The binder covers two adjoining surfaces of its target, a BlaI/MecI/CopY family transcriptional regulator from Oscillospiraceae. One is a helical patch of hydrophobic and polar side chains, and the other is a pair of strands joined by a short loop. The binder is a nanobody, numbered sequentially along its chain, as is the target. All structures and outcomes here are model predictions, plausible but untested.

Target sequence: MPEQYFTFSKKEQELMELFWDAGTPLARGEILERAANRKTSWKPNSVHILVNSLMEKGALEVAGYYLSSRKLGRTFQPTLTLQDYRLMQVKHAVILAVEAGVSAKEIKAAVDEGLK

Starting nanobody: QVQLVESGGGLVQAGGSLRLSCAASGSTSGPHVRGWYRQAPGKERELVAAITSDGSTFYADSVKGRFTISRDNAKNTVYLQMNSLKPEDTAVYYCNFEDWSYGLSDSGDYLYWGKGTPVTVSS

Predicted complex (target, then binder):
């Protein structure tokens, strides 16, 4: 599992959500096809930039190959689940709260309230 | 910076065989794919066969069982053995190299092509 906190731009977050919703590795063309059915803030010609950025961050990885009549391409998948990502966000929120001077007791109380 | 040179094309009768070669110069280390494509007059170029750096092979349905892609790492050369040739296999055959050491490219910056070798299969 990644040990670092991922910081995603709005466009990167949208692409990660597309992958998590798909639940299967996707090639470039499949990403574009799914994006056409969604309201995204990025244009189709930006997909390579976003994929490359997420791979550099370690949030996407090559999963396999996709054969079409025109080329053999790679498929990609997230390195973490949505659940992993959400837990990471909770941990980061705790770090920020500690830095702001929130006590451990206050943090635990907030977590208990959220779990109700 | 990779240069690719195809050889082995020519005229052959239906049912015959040819072996195409694609020699690469420059670095081909790291993750990559090398492939054979073909383009007949008036048609789009299509993938025929591909071999990845990890040794996985892939074939178009139209050539499965008849064509075999292989690699000689010492010569940095990829081969396409074409058996049981049909007139429909007539095309200019191109080899390519796509470097996967970097990210995706929209412009094809890490995609290299040979000049092509013509193959004609007479009926």
């Amino acid at each position: 599992m990644p040990e670092q906190y991922f910081t995603f731009s709005k466009k990167e977050q949208e692409l990660m959500e597309l992958f998590w919703d798909a639940g299967t590795p996707l090639a470039r063309g499949e990403i574009l096809e799914r994006a056409a059915n969604r309201k995204t803030s990025w244009k189709p010609n930006s997909v390579h930039i976003l994929v490359n950025s997420l791979m550099e961050k370690g949030a996407l990885e090559v999963a396999g190959y996709y054969l079409s009549s025109r080329k053999l391409g790679r498929t990609f998948q997230p390195t973490l689940t949505l659940q992993d990502y959400r837990l990471m966000q909770v941990k980061h929120a705790v770090i920020l709260a500690v830095e702001a001077g929130v006590s451990a007791k206050e943090i635990k109380a907030a977590v208990d309230e959220g779990l109700k | 910076q990779v240069q690719l040179v195809e050889s082995g094309g020519g005229l052959v009768q239906a049912g015959g065989s040819l072996r195409l070669s694609c020699a690469a110069s420059g670095s081909t280390s790291g993750p990559h794919v090398r492939g054979w494509y073909r383009q007949a007059p008036g048609k789009e170029r299509e993938l025929v066969a591909a071999i990845t750096s990890d040794g996985s092979t892939f074939y178009a349905d139209s050539v499965k069982g008849r064509f075999t892609i292989s690699r000689d790492n010492a010569k940095n050369t990829v081969y396409l053995q074409m058996n049981s040739l049909k007139p429909e296999d007539t095309a200019v055959y191109y080899c390519n190299f796509e470097d996967w050491s970097y990210g995706l490219s929209d412009s094809g910056d890490y995609l290299y092509w040979g000049k092509g070798t013509p193959v004609t299969v007479s009926s």

At the outset, the nanobody's framework and CDR2 meet the target's strands and loop, from Tyr65 to Leu72, while CDR3 reaches across target Arg74 to the helices around Arg28 and His48. Every replacement is made in the nanobody, on the best sequence so far, which we call the working design.

## Mutant 1

We begin with p.Thr52Leu, p.Phe58Leu and p.Asp106Gly. Thr52 touches target Tyr65, Phe58 covers target Tyr65 and Leu72, and Asp106 pairs with target Arg28 beside His48. Predicted binding is weaker than that of the starting design, which we keep.

Leu52 still reaches target Tyr65, but Leu58 does not. Gly106 trades the salt bridge for a backbone hydrogen bond to target Lys71, and the framework loses its bridge to target Arg70. Reduced aromatic cover and lost charge pairs could both contribute.

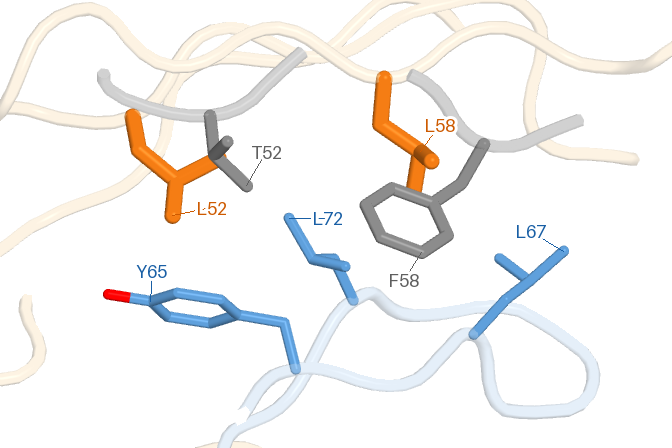
Positions of p.Phe58Leu and p.Thr52Leu by target Tyr65, Leu67 and Leu72, with old side chains gray, new ones orange and target residues blue. Throughout, dashed lines are the polar contacts of just the one model drawn; the description keeps to bonds found in a majority of the models.

## Mutant 2

Next come p.Tyr102Leu, p.Gly103Ala and p.Leu104Ile. Tyr102 has no stable contact, Gly103 grazes target Asn52 and Arg74, and Leu104 lies against target His48, Val51 and Phe76. Predicted affinity improves, making this the working design.

Leu102 meets target Asn52, Ala103 reaches target Met55 and Phe76, and both hydrogen-bond through their backbones to target Arg74. Ile104 touches target Arg28, His48 and Val51. The segment seems better seated, though no single replacement can claim the credit.

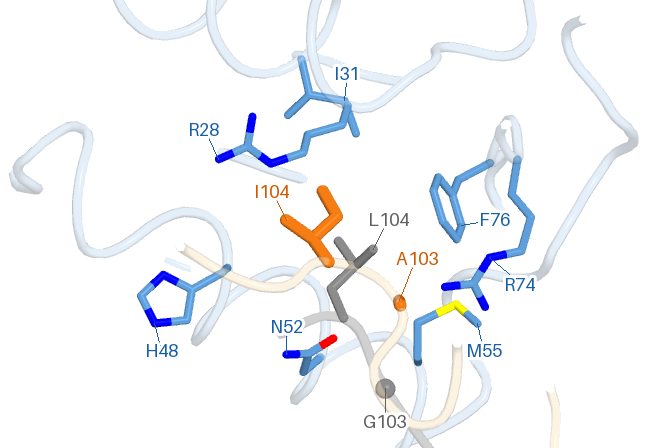
Here p.Leu104Ile and p.Gly103Ala appear with target Arg28, His48, Asn52, Met55, Arg74 and Phe76.

## Mutant 3

With p.Glu98Asp and p.Ile104Ser, we alter the salt-bridge partner of target Lys71 and the side chain against target Val51. Modelled binding deteriorates sharply from the working design.

The model cannot place this mutant reliably. Shortening the acid and removing hydrophobic bulk are both plausible causes.

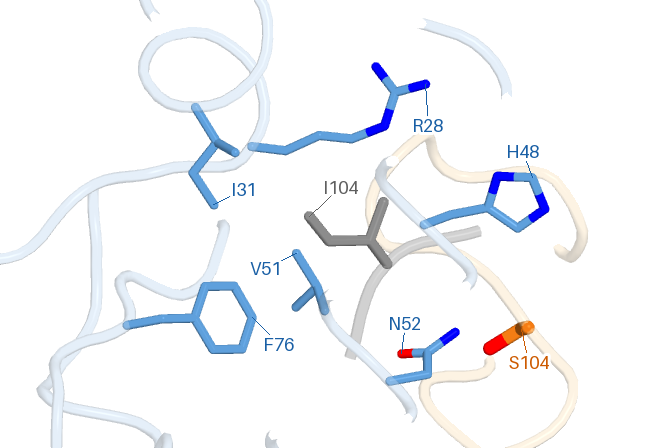
Overlaid on the earlier pose, p.Ile104Ser is shown near target Arg28, His48 and Val51.

## Mutant 4

This mutant combines p.Asp54Glu, p.Ala103Gly and p.Ile104Leu. Asp54 hydrogen-bonds to target Tyr65, while Ala103 and Ile104 engage the target's helices. Set against the working design, its predicted binding is inferior.

Glu54 keeps the hydrogen bond, but residues 102 to 105 lose their hold. Leucine at 104 makes good contacts in the starting design, so I suspect glycine's flexibility and missing methyl.

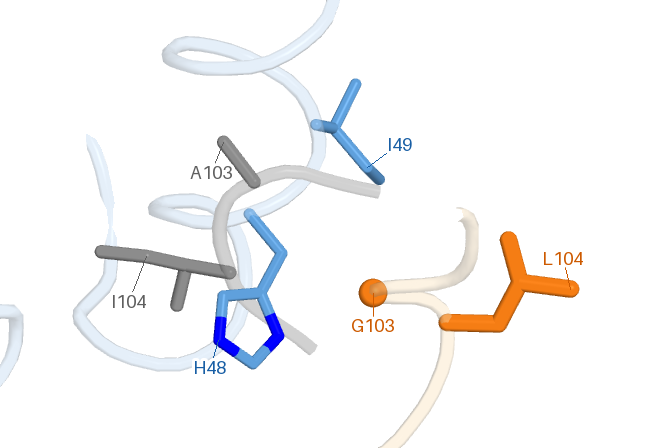
The sites of p.Ile104Leu and p.Ala103Gly appear by target His48 and Ile49, with the old binder overlaid on the new pose.

## Mutant 5

Here p.Ile104Phe changes the residue against target Arg28, His48 and Val51, and p.Leu111Asp changes one with no lasting contact. Computed binding is on par with the working design, which stays.

Phe104 additionally reaches target Ile31, Leu32 and Val47, while Asp111 stays clear. The pocket apparently has room for a ring, but more contact brings no net gain here.

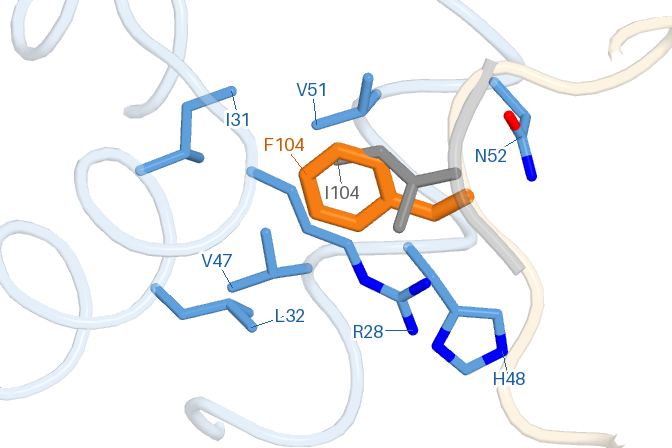
Target Arg28, Ile31, Leu32, Val47, His48 and Val51 surround p.Ile104Phe.

## Mutant 6

Now we take p.Phe58Ser, p.Leu102Tyr and p.Ser105Asn. The old residues touch target Tyr65 and Leu72, target Asn52 and Arg74, and target Arg28, respectively. Predicted affinity declines steeply from the working design.

The binder shifts. Ser58 only brushes target Leu67, Tyr102 and Asn105 disengage, and the framework loses its bonds to target Ser69 and Arg70. Weakening both halves of the interface together probably explains the size of the drop.

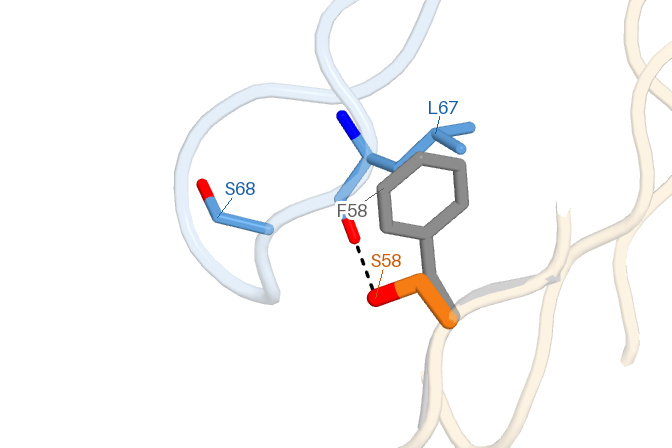
With the old binder overlaid on the new pose, p.Phe58Ser is drawn beside target Leu67 and Ser68.

## Mutant 7

The replacements are p.Asp54Asn, p.Leu102Trp and p.Ala103His. Asp54 bonds to target Tyr65, and Leu102 and Ala103 sit by target Asn52 and Arg74. Modelled binding falls far below that of the working design.

No dependable pose emerges. The added rings may crowd a segment whose backbone lies close to the target.

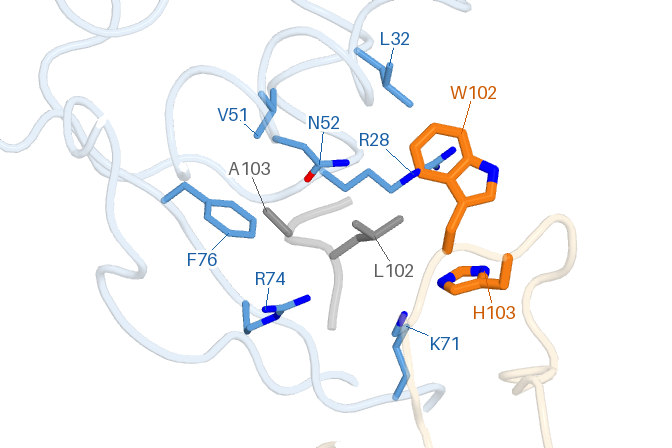
Superimposed on the earlier pose, p.Leu102Trp and p.Ala103His appear with target Val51, Asn52, Arg74 and Phe76.

## Mutant 8

This one carries p.Thr52Asn, p.Ser56Pro and p.Ala103Asn. Thr52 touches target Tyr65, Ser56 has no regular partner, and Ala103 meets target Met55 and Phe76. Beside the working design, its predicted binding is far inferior.

Again the placement is uncertain. A polar amide may suit the site at 103 poorly, although the CDR2 changes could also be responsible.

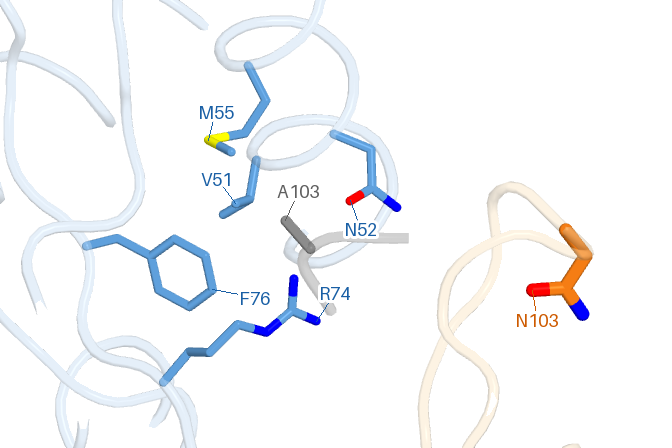
On the earlier pose, p.Ala103Asn is overlaid near target Asn52, Met55 and Phe76.

## Mutant 9

We pair p.Asp54Glu, at the hydrogen bond to target Tyr65, with p.Leu102Val, at the contact with target Asn52. Binding is predicted to be weaker than the working design's.

Glu54 now only grazes target Tyr65, and Val102 skims target His48 and Ile49. Ala103 leaves target Asn52, Met55 and Phe76 for Ile49, suggesting that leucine at 102 helps position its neighbor.

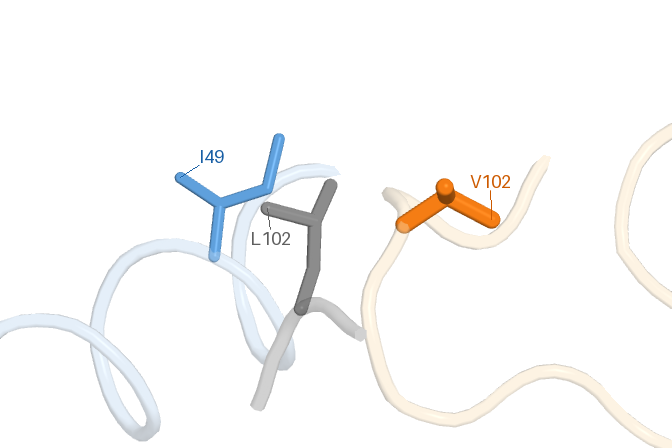
Target Ile49 is drawn with p.Leu102Val, the old binder being overlaid on the new pose.

## Mutant 10

In p.Thr52Leu and p.Ser105Ala, the outgoing threonine touches target Tyr65 and the serine's backbone bonds to target Arg28. Computed affinity improves, and this becomes the working design.

Leu52 spans target Tyr65 and Leu72, and Ala105 keeps the backbone bond, although Asp54 loses its own hydrogen bond. Better hydrophobic cover of the strands is a likely reason, which would put the loss in mutant 1 on the other replacements.

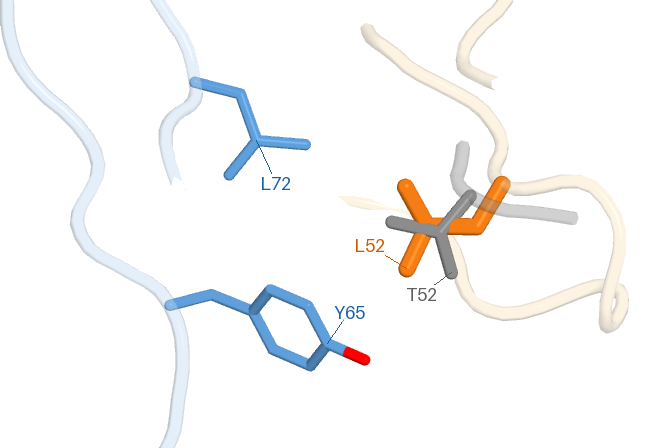
Target Tyr65 and Leu72 are shown with p.Thr52Leu.

## Mutant 11

Next are p.Phe58Tyr, p.Tyr59Val and p.Leu102Glu. Phe58 covers target Tyr65 and Leu72, Tyr59 brushes target Leu67, and Leu102 meets target Asn52. Modelled binding deteriorates greatly against the working design.

In the shifted pose, Tyr58 moves to target Leu67, Val59 is out of contact, and Glu102 only grazes target His48. Added polarity at 58 and 102 may be unseating both regions.

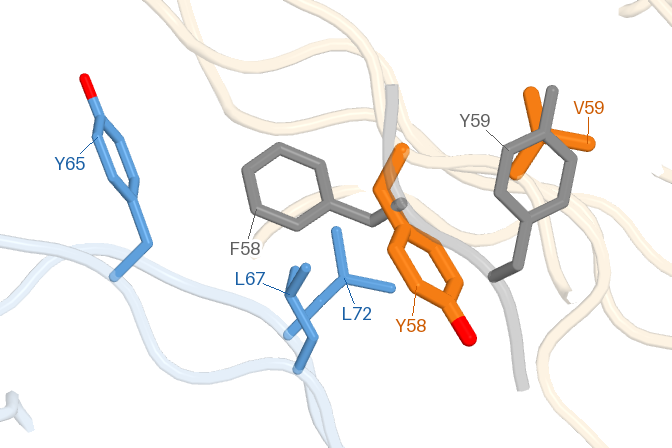
Here p.Phe58Tyr and p.Tyr59Val are shown with target Tyr65, Leu67 and Leu72.

## Mutant 12

We now combine p.Phe58Tyr, p.Leu102Ile and p.Ile104Ala. The old side chains rest on the target's strands, its Asn52 and its helical pocket, respectively. Predicted binding is much inferior to the working design's.

Tyr58 keeps target Leu72 but not Tyr65, Ile102 scarcely reaches target Asn52, and Ala104 makes only backbone hydrogen bonds. These apparently cannot make up for the lost packing.

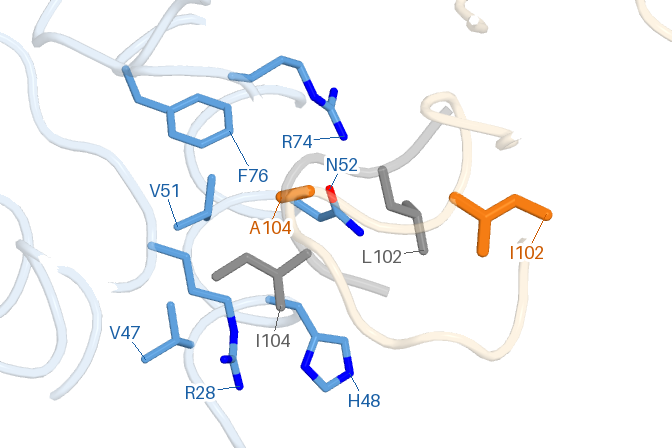
Target Arg28, His48, Val51, Asn52 and Arg74 accompany p.Ile104Ala and p.Leu102Ile.

## Mutant 13

Here we make p.Leu52Ile, p.Ile104Leu and p.Ala105Pro. Leu52 spans target Tyr65 and Leu72, Ile104 meets target Arg28, His48 and Val51, and Ala105 bonds to that arginine. Predicted binding is stronger, so this is the new working design.

Ile52 keeps both partners, and Leu104 extends to target Ile31, Leu32 and Val47. Pro105 loses the hydrogen bond and hardly touches the target. It may stiffen the loop so that leucine sits deeper, though the effects are not separated.

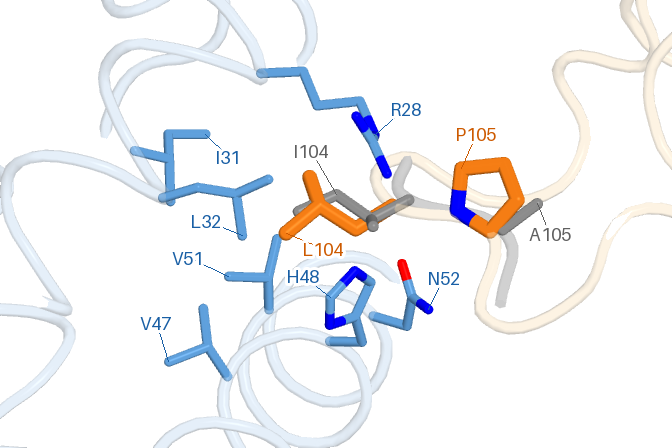
Target Arg28, Ile31, Leu32, Val47, His48 and Val51 are drawn around p.Ile104Leu and p.Ala105Pro.

## Mutant 14

The replacements p.Pro105Ser, p.Ser107Glu and p.Gly108Asp affect a proline that skims target Arg28 and His48, and two residues without stable contacts. Computed affinity declines from the working design.

Ser105 restores the backbone bond to target Arg28, but neither acid finds a partner. Leu104 exchanges target Ile31 for Phe76, and Ile52 loses target Leu72. This fits a shaping role for proline, although the added charge may matter too.

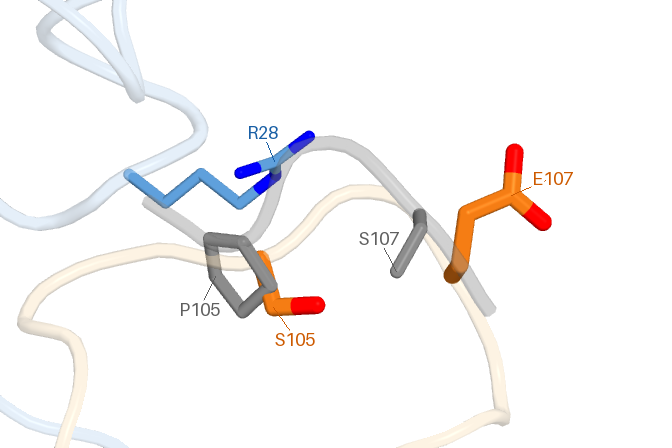
Target Arg28 is shown with p.Pro105Ser and p.Ser107Glu.

## Mutant 15

This mutant has p.Ala50Phe, p.Leu102Asn and p.Leu104Phe. Ala50 touches target Leu72, Leu102 meets target Asn52, and Leu104 fills the pocket. Modelled binding drops far below the working design's.

Phe50 adds target Leu67, but the framework's backbone bond to target Ser69 goes. Both Asn102 and Phe104 lose target Asn52. Since mutant 5 tolerates Phe104, bulk at 50 and polarity at 102 are the likelier causes.

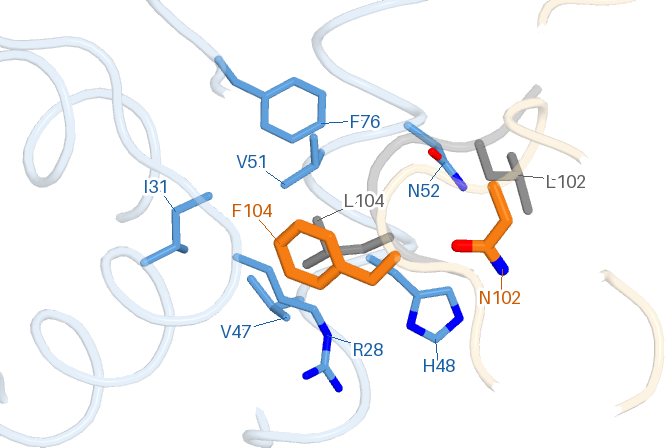
Here p.Leu104Phe and p.Leu102Asn appear with target Arg28, Ile31, Val47, His48 and Asn52.

## Mutant 16

Now come p.Val33Phe, p.Leu104Asn and p.Pro105Asn. Val33 grazes target Leu72, and Leu104 occupies the pocket with Pro105 at its edge. Compared with the working design, predicted binding is greatly inferior.

Phe33 gains target Leu72 as Ala50 loses it. Asn104 merely brushes target His48, Asn105 makes no steady contact, and backbone bonds at 102 and 103 disappear. Asparagine is near leucine in size, so its polarity is a likely problem.

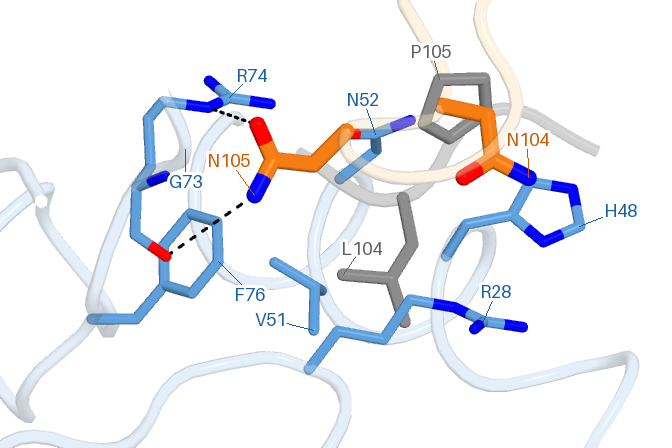
Target Arg28, His48, Val51, Asn52 and Arg74 are shown with p.Leu104Asn and p.Pro105Asn.

## Mutant 17

We take p.Ala50Pro, beside target Leu72, with p.Leu104Met in the pocket. Predicted binding matches that of the working design, which we retain.

Pro50 keeps target Leu72. Met104 holds target Arg28, Leu32, His48, Val51 and Asn52, though not Ile31 or Val47. A flexible hydrophobic chain seems an adequate substitute.

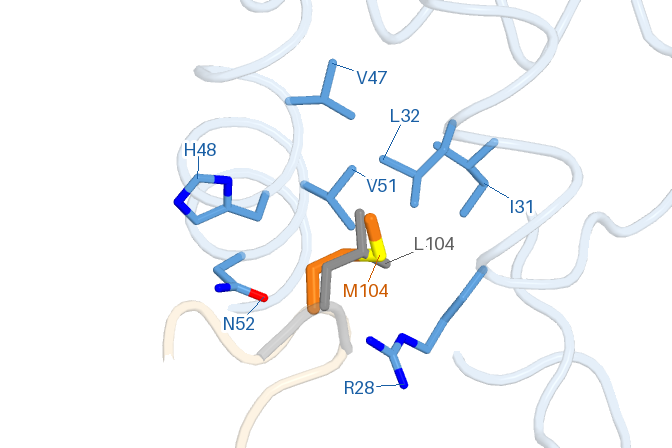
Target Arg28, Leu32, His48, Val51 and Asn52 surround p.Leu104Met.

## Mutant 18

Here p.Phe58Leu replaces the ring over target Tyr65 and Leu72, and p.Leu104Pro replaces the pocket residue, whose backbone bonds to target Asn52. Computed affinity falls steeply from the working design.

The model settles on no trustworthy pose. Proline has neither leucine's reach nor a backbone NH, and the smaller residue at 58 may compound the loss.

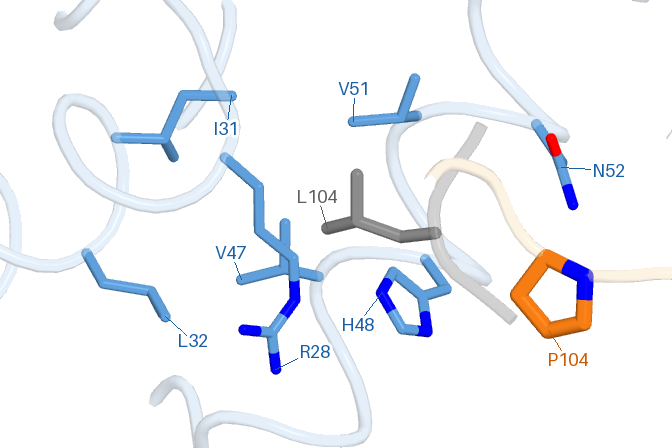
Laid onto the earlier pose, p.Leu104Pro appears with target Arg28, His48, Val51 and Asn52.

## Mutant 19

This mutant carries p.Tyr59Trp, p.Trp100Met and p.Leu104Tyr. Tyr59 skims target Leu67, Trp100 lies across target Tyr65, Leu72 and Arg74, and Leu104 fills the pocket. Modelled binding deteriorates markedly against the working design.

Trp59 remains peripheral, and Met100 loses target Leu72 and the backbone bond to Arg74. Tyr104 misses target Ile31, Leu32, Val47 and Asn52, perhaps because its hydroxyl resists burial. Residues 50 and 52 of the binder also leave target Leu72.

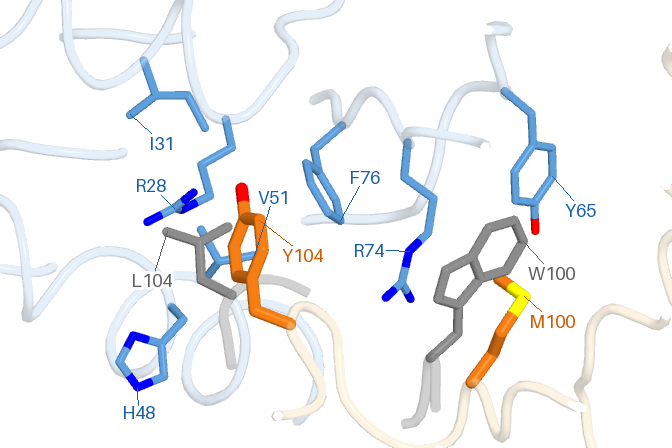
Target Arg28, His48, Val51, Tyr65, Arg74 and Phe76 are drawn with p.Leu104Tyr and p.Trp100Met.

## The resulting design

The best design is mutant 13, with a confidently modelled interface and predicted binding far above the start. It differs by p.Thr52Ile, p.Tyr102Leu, p.Gly103Ala and p.Ser105Pro, position 104 having returned to leucine.

Final nanobody: QVQLVESGGGLVQAGGSLRLSCAASGSTSGPHVRGWYRQAPGKERELVAAIISDGSTFYADSVKGRFTISRDNAKNTVYLQMNSLKPEDTAVYYCNFEDWSLALPDSGDYLYWGKGTPVTVSS

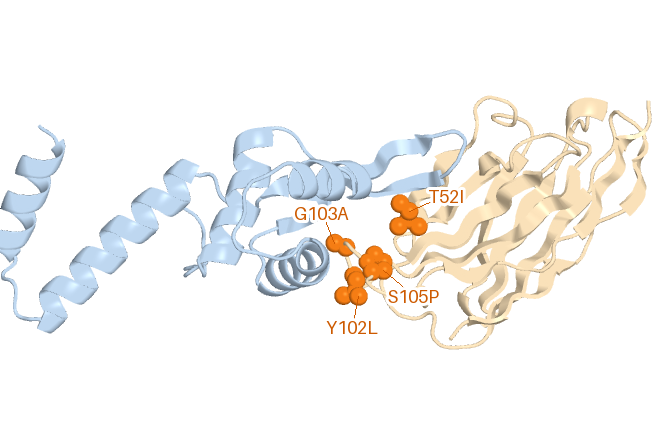
The whole final complex is shown with the target pale blue, the binder pale orange and side chains that differ from the start as orange spheres.

On the helices, the predictions favor a substantial hydrophobic side chain at binder position 104, in the pocket formed by target Arg28, Ile31, Leu32, Val47, His48 and Val51. Leucine serves, as can isoleucine, methionine or phenylalanine. They also favor leucine at 102, alanine at 103 against target Met55 and Phe76, and proline at 105, with the backbone of residues 102 to 104 bonded to target Asn52 and Arg74.

On the strands, they favor covering target Tyr65 and Leu72 with a branched hydrophobic residue at 52, Phe58 and Trp100, while position 50 stays small. Framework Glu44 and Leu47 hold the target's loop at Arg70 and Ser69.

Because replacements always come in groups, the cautions are inferences. The predictions argue against small or polar residues or proline at 104, glycine or bulky polar residues at 103, and giving up Leu102 or Phe58.